Designing a nanobody against the protein component of ribonuclease P

A phenylalanine on a helix, with a tyrosine one turn away, marks the site considered here. The target is the ribonuclease P protein component from Pseudomonadota, part of the enzyme that trims precursor tRNAs.

Target sequence: MVDQKKDLPRHLSRKKKTRGLPKQAKLLKAADYQYVFDKAVRSSDACFTVLARVGSQDMARLGMAFSKKRVKLAVARNRLKRITRESFRLTENKFRADYVVLAGPQCVRASNRQLFQSLENHWQKLGKKCEKLS

Starting nanobody: QVQLQESGGGLVQAGGSLRLSCAASGNISSDPTYGWYRQAPGKERELVAGILKNEFTVYADSVKGRFTISRDNAKNTVYLQMNSLKPEDTAVYYCAVATTYPANPDISTRYWGQGTQVTVSS

All structures and binding effects here come from computation, not measurement. Residues are numbered sequentially along each chain, not by an antibody scheme.

At the start, the binder's Thr33 rests on that phenylalanine, Phe37. Binder Leu47, Glu55, Phe56 and Val58 lie against target Gln34, Lys69, Ala65 and Tyr33, respectively, while binder Asp31, Asp106 and Arg110 form salt bridges with target Arg42, Lys129 and Asp38. Each design is built on and compared with the best so far, called the reference.

1. Q: What do T33V in CDR1, G50R in CDR2 and R110G in CDR3 do together? A: The design is predicted to bind more weakly. No reliable pose emerges, so only the old contacts offer clues. Glycine cannot keep the binder's salt bridge to target Asp38, which is a plausible cost, though the change against target Phe37 or the bulk at binder position 50 could also matter.

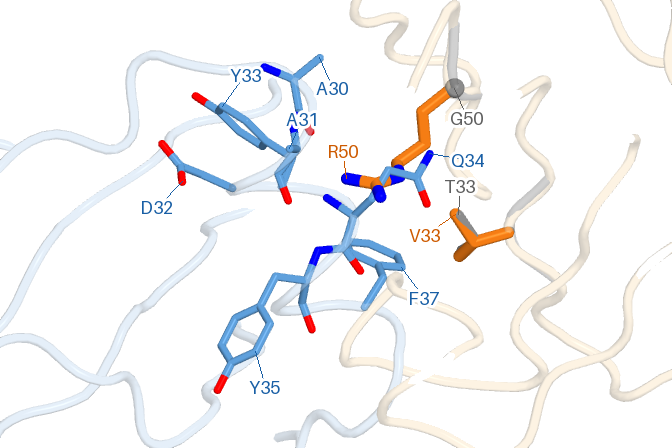
T33V and G50R laid onto the earlier pose near target Tyr33, Gln34 and Phe37, with old side chains gray, new ones orange and target residues blue. Throughout, dashed lines are the polar contacts of just the one model drawn; the text follows the consensus of the predictions, so the two can differ.

2. Q: What about Y34L in CDR1, with L52I and V58Y in CDR2? A: The predicted effect is negative, and the binder's placement becomes uncertain. In the reference, binder Val58 sits against target Tyr33, binder Leu52 grazes target Phe37 and Leu102, and binder Tyr34 has no lasting contact. Tyrosine may be too large to replace the valine, but its effect is not isolated.

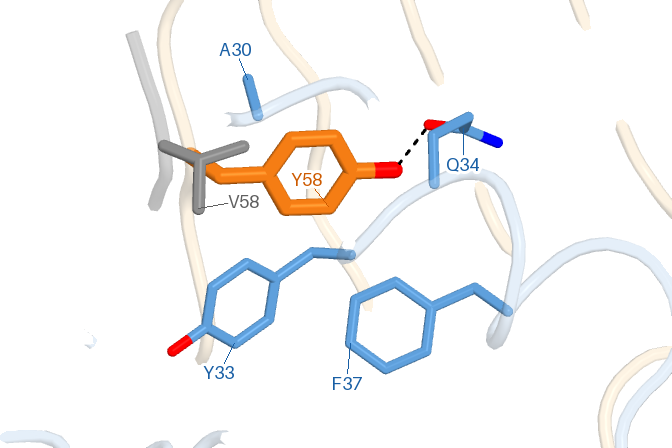
V58Y beside target Ala30, Tyr33, Gln34 and Phe37.

3. Q: How does CDR2 take G50H, I51S and N54T? A: These substitutions are predicted to weaken binding. Of the original residues, only Asn54 even brushes the target, at Lys69, and the design has no dependable pose. The contacts do not explain the result.

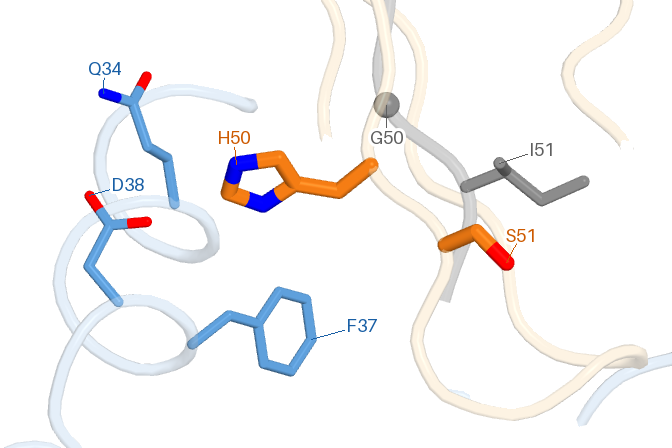
G50H and I51S near target Gln34, Phe37 and Asp38.

4. Q: Suppose G50H is paired with D106E in CDR3? A: The pair is predicted to be harmful, and the binding geometry is unresolved. Glutamate keeps the charge that binder Asp106 offers target Lys129, but reaches farther. Every design with a large residue at binder position 50 has fared poorly, which suggests limited room there without proving it.

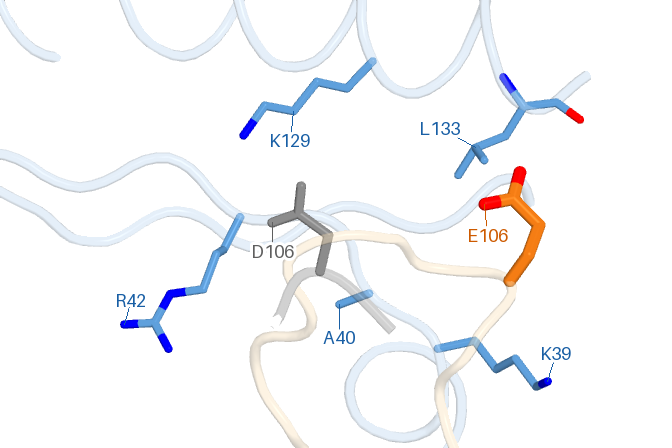
D106E laid onto the earlier pose near target Lys39, Arg42 and Lys129.

5. Q: What does K53Q in CDR2 do alone? A: Predicted binding is about the same, so the reference stays. The lysine has no stable contact, whereas glutamine lies against target Arg70 and Leu102 and hydrogen-bonds to the backbone of target Ala103. The pose shifts, adding packing by binder Leu52 and Val58 but breaking the bridge from binder Arg110 to target Asp38. Gains and losses appear to cancel.

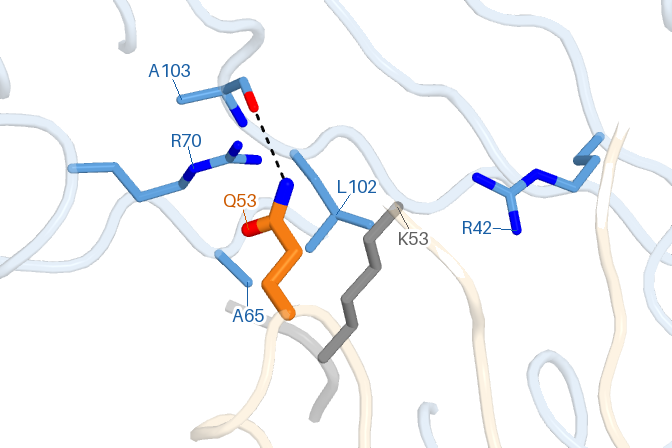
K53Q among target Arg70, Leu102 and Ala103.

6. Q: What follows from D106P and S108G in CDR3? A: Weaker binding is predicted, with no trustworthy pose. Proline removes the charge that pairs with target Lys129, and glycine replaces a serine that skims target Ala40. Since proline restricts a backbone and glycine loosens it, the loop's shape may change too.

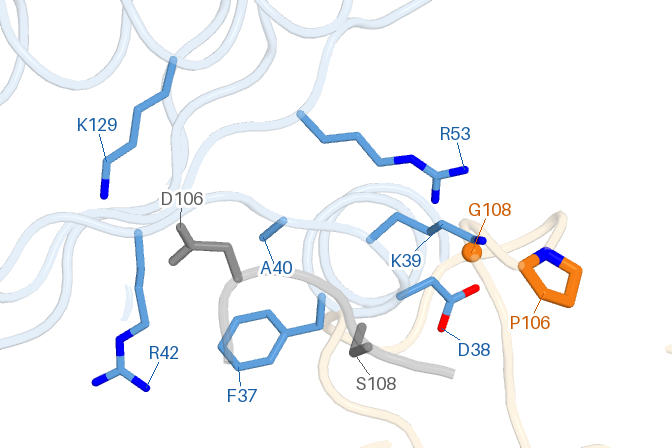
D106P and S108G laid onto the earlier pose near target Asp38, Ala40 and Lys129.

7. Q: What happens when E55D shortens an acidic side chain in CDR2? A: The design is predicted to bind more tightly and becomes the reference. Glutamate merely leans on target Lys69; aspartate keeps that contact and adds a salt bridge, probably because the shorter chain places its charge better. Binder Leu47, Leu52 and Lys53 also gain packing against target Ala31, Tyr33 and Phe37, respectively, although binder Asp31 loses its bridge to target Arg42.

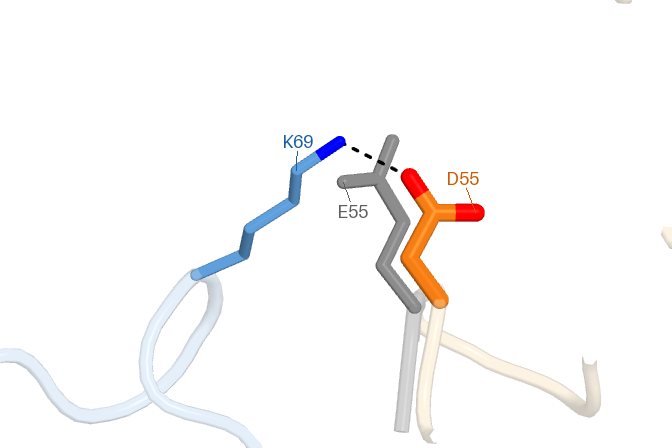
E55D next to target Lys69.

8. Q: With Asp55 carried forward, what does G50A do? A: It is predicted to be harmless but no improvement, and is not kept. Alanine, like glycine, only grazes target Gln34, while some packing elsewhere disappears, including binder Leu47 against target Ala31. A methyl group seems to fit here.

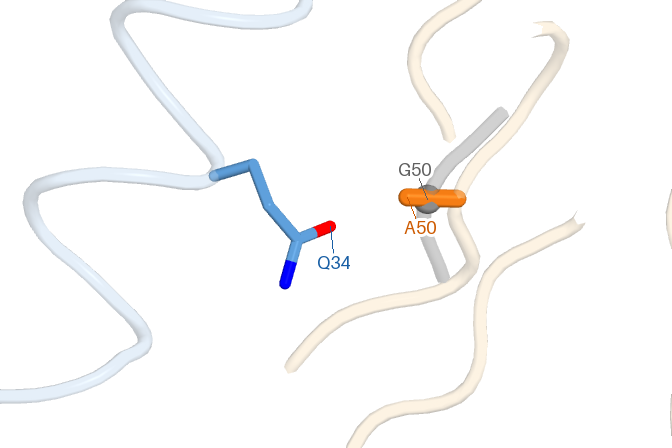
G50A next to target Gln34.

9. Q: How do K53G, N54D and F56Y in CDR2 fare? A: Their predicted effect is negative. Glycine gives up the lysine's packing against target Phe37, Leu51 and Leu102. Binder Asp54 lacks the asparagine's hydrogen bonds to target Ser67 and Arg70, and binder Tyr56 loses the phenylalanine's contact with target Tyr33. Binder Asp55 also trades its salt bridge for a hydrogen bond to target Ser67, so the cost may be spread across the loop.

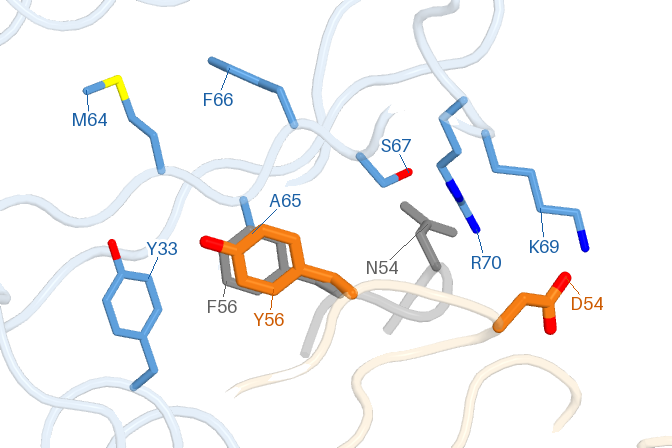
F56Y and N54D near target Tyr33, Ser67, Lys69 and Arg70.

10. Q: What comes of T33M in CDR1, with N104D and D106N in CDR3? A: This design is predicted to bind far more tightly, and all three substitutions enter the reference. Binder Met33 offers target Phe37 a longer, more hydrophobic partner, while binder Asp104 makes no persistent contact. Binder Asn106 gives up the bridge to target Lys129 and lightly meets the target from Asp38 to Ala40 and at Arg42. Some packing is lost elsewhere, but the binder's framework Tyr37 now hydrogen-bonds to target Gln34, and the backbones of binder Ser108 and target Asp38 pair up. Better seating along the helix may explain the gain, though no single substitution can be credited.

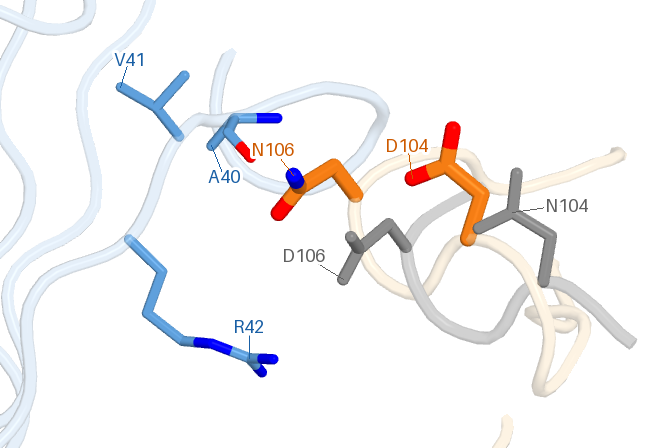
D106N and N104D near target Ala40, Val41 and Arg42, with the old binder laid onto the new pose.

11. Q: What if K53D and N54T in CDR2 accompany N106G in CDR3? A: They are predicted to weaken binding greatly. The pose shifts as binder position 53 leaves target Phe37 for a salt bridge with target Arg70. Binder Thr54 meets target Lys69 without the asparagine's hydrogen bonds, and binder Gly106 bonds to the backbone of target Arg42. Binder Asp55 loses its bridge to Lys69, and binder Ser108 switches its backbone bond from target Asp38 to Ala40. The new contacts apparently cannot repay those they displace.

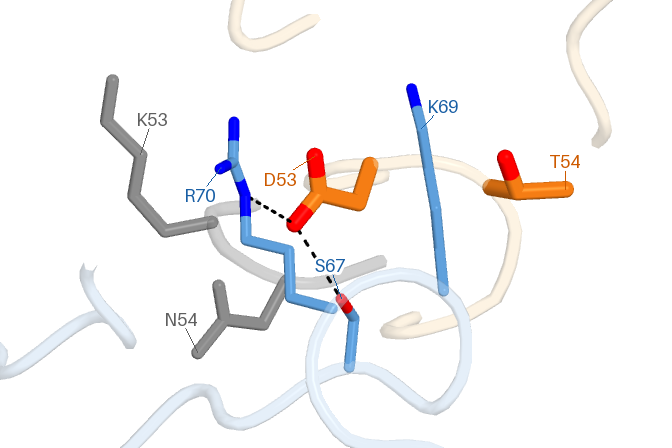
K53D and N54T near target Ser67, Lys69 and Arg70, with the old binder laid onto the new pose.

12. Q: How does N54D behave alongside S108A? A: The pair is predicted to be helpful and joins the reference. Binder Asp54 keeps the backbone hydrogen bond to target Ser67 and turns a hydrogen bond with target Arg70 into a salt bridge, suiting this basic loop. Binder Ala108 retains the backbone pairing with target Asp38 and adds packing against it. Either substitution could supply the gain. Asp54 makes no such bridge in design 9, so its role seems to depend on its surroundings.

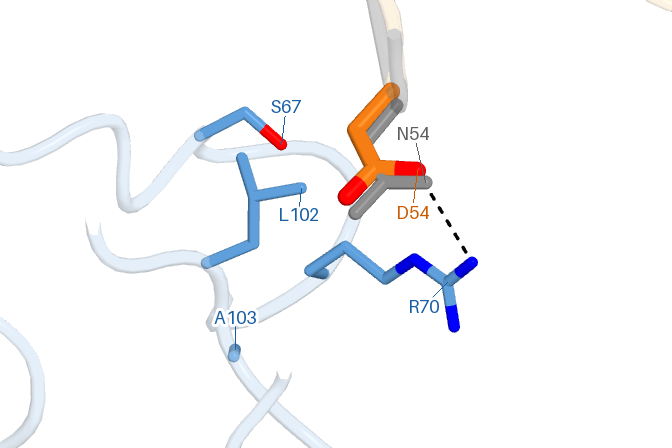
N54D beside target Ser67 and Arg70.

13. Q: What results from F56Y with A98L and T100P in CDR3? A: Much weaker binding is predicted, and the binder cannot be placed with confidence. In the reference, binder Phe56 contacts target Tyr33 and Ala65, while binder Ala98 and Thr100 have no regular target partner. Disturbed aromatic packing or a reshaped CDR3 could be responsible.

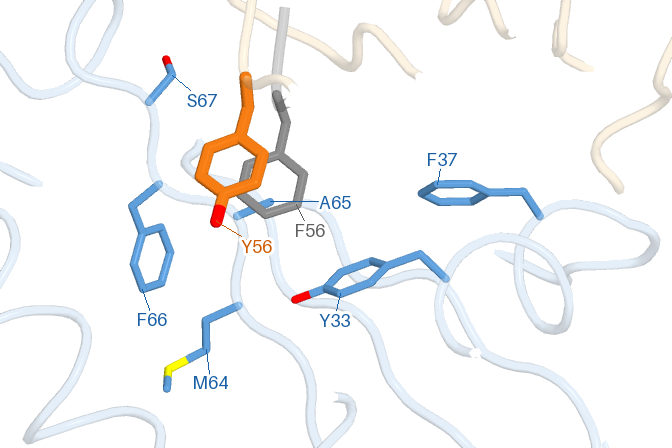
F56Y near target Tyr33, Phe37 and Ala65.

14. Q: What does R110K, exchanging one positive side chain for another in CDR3, do? A: The predicted effect is strongly negative. Lysine keeps the salt bridge to target Asp38 but loses arginine's packing against target Gln34. Binder Tyr37 and Ala108 lose their hydrogen bonds to that helix, and binder Leu52 leaves target Tyr33. Arginine's length and broad, flat tip probably support this network in a way that charge alone cannot.

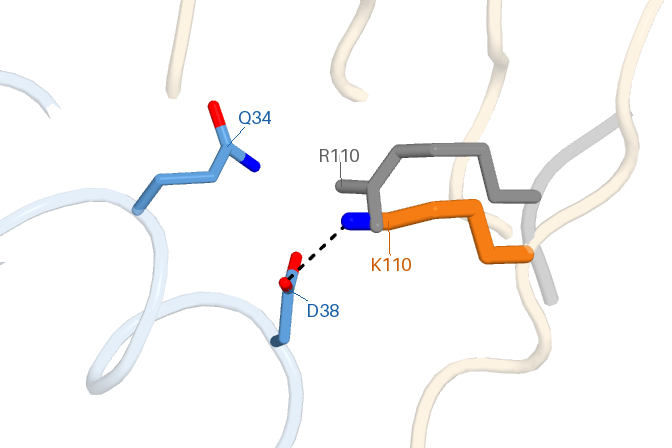
R110K beside target Gln34 and Asp38.

15. Q: What about F56Y combined with N106D? A: The design is predicted to bind far more weakly. Binder Tyr56 hydrogen-bonds to the backbone of target Met64 and lies along target Ala65 to Ser67, but no longer contacts target Tyr33. Binder Asp106 only brushes target Lys39, without recovering its earlier salt bridge. The lost aromatic contact echoes design 9, although either substitution may contribute.

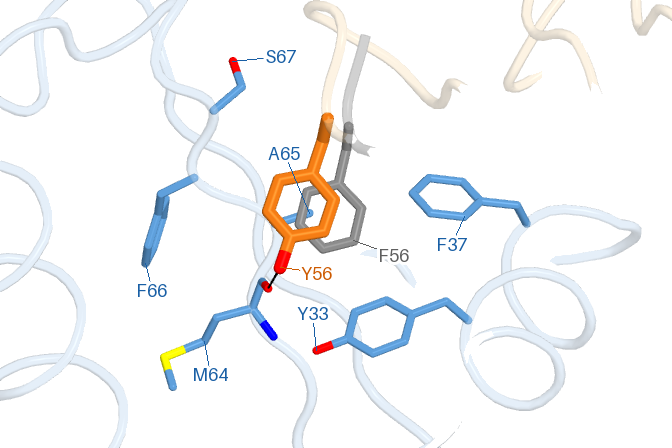
F56Y among target Tyr33, Met64, Ala65 and Ser67.

The best overall is design 12, which carries T33M, N54D, E55D, N104D, D106N and S108A. It has a confidently modelled interface and is predicted to bind far more tightly than the start.

Final sequence: QVQLQESGGGLVQAGGSLRLSCAASGNISSDPMYGWYRQAPGKERELVAGILKDDFTVYADSVKGRFTISRDNAKNTVYLQMNSLKPEDTAVYYCAVATTYPADPNIATRYWGQGTQVTVSS

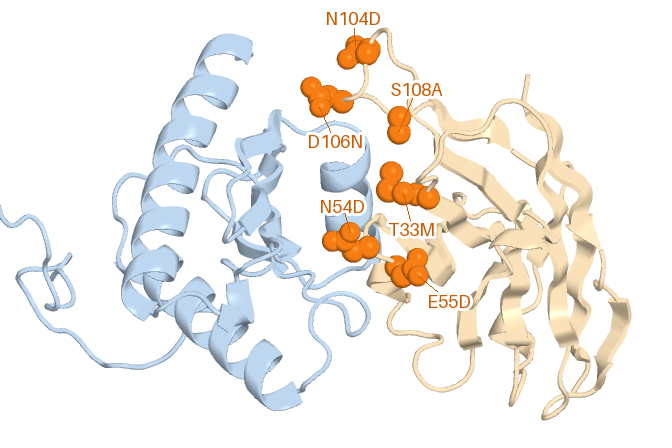
The whole final complex, with the target pale blue, the binder pale orange and the side chains that differ from the start as orange spheres.

What, then, does this target want? The predictions favor hydrophobic cover for its Tyr33 and Phe37, supplied by binder Met33, Leu52, Phe56, Val58 and probably the carbon chain of Lys53, with framework Leu47 on the same helix. They favor aspartates at binder positions 54 and 55, facing target Arg70 and Lys69. At target Gln34 and Asp38, they favor binder Arg110, supported by hydrogen bonds from binder Tyr37 and the backbone of Ala108, with a neutral Asn106 nearby.

The clearest substitution to avoid is lysine at binder position 110. The predictions also count against bulk at 50, glycine or aspartate at 53, tyrosine at 56 and proline at 100 or 106, though each of these appears only alongside other substitutions.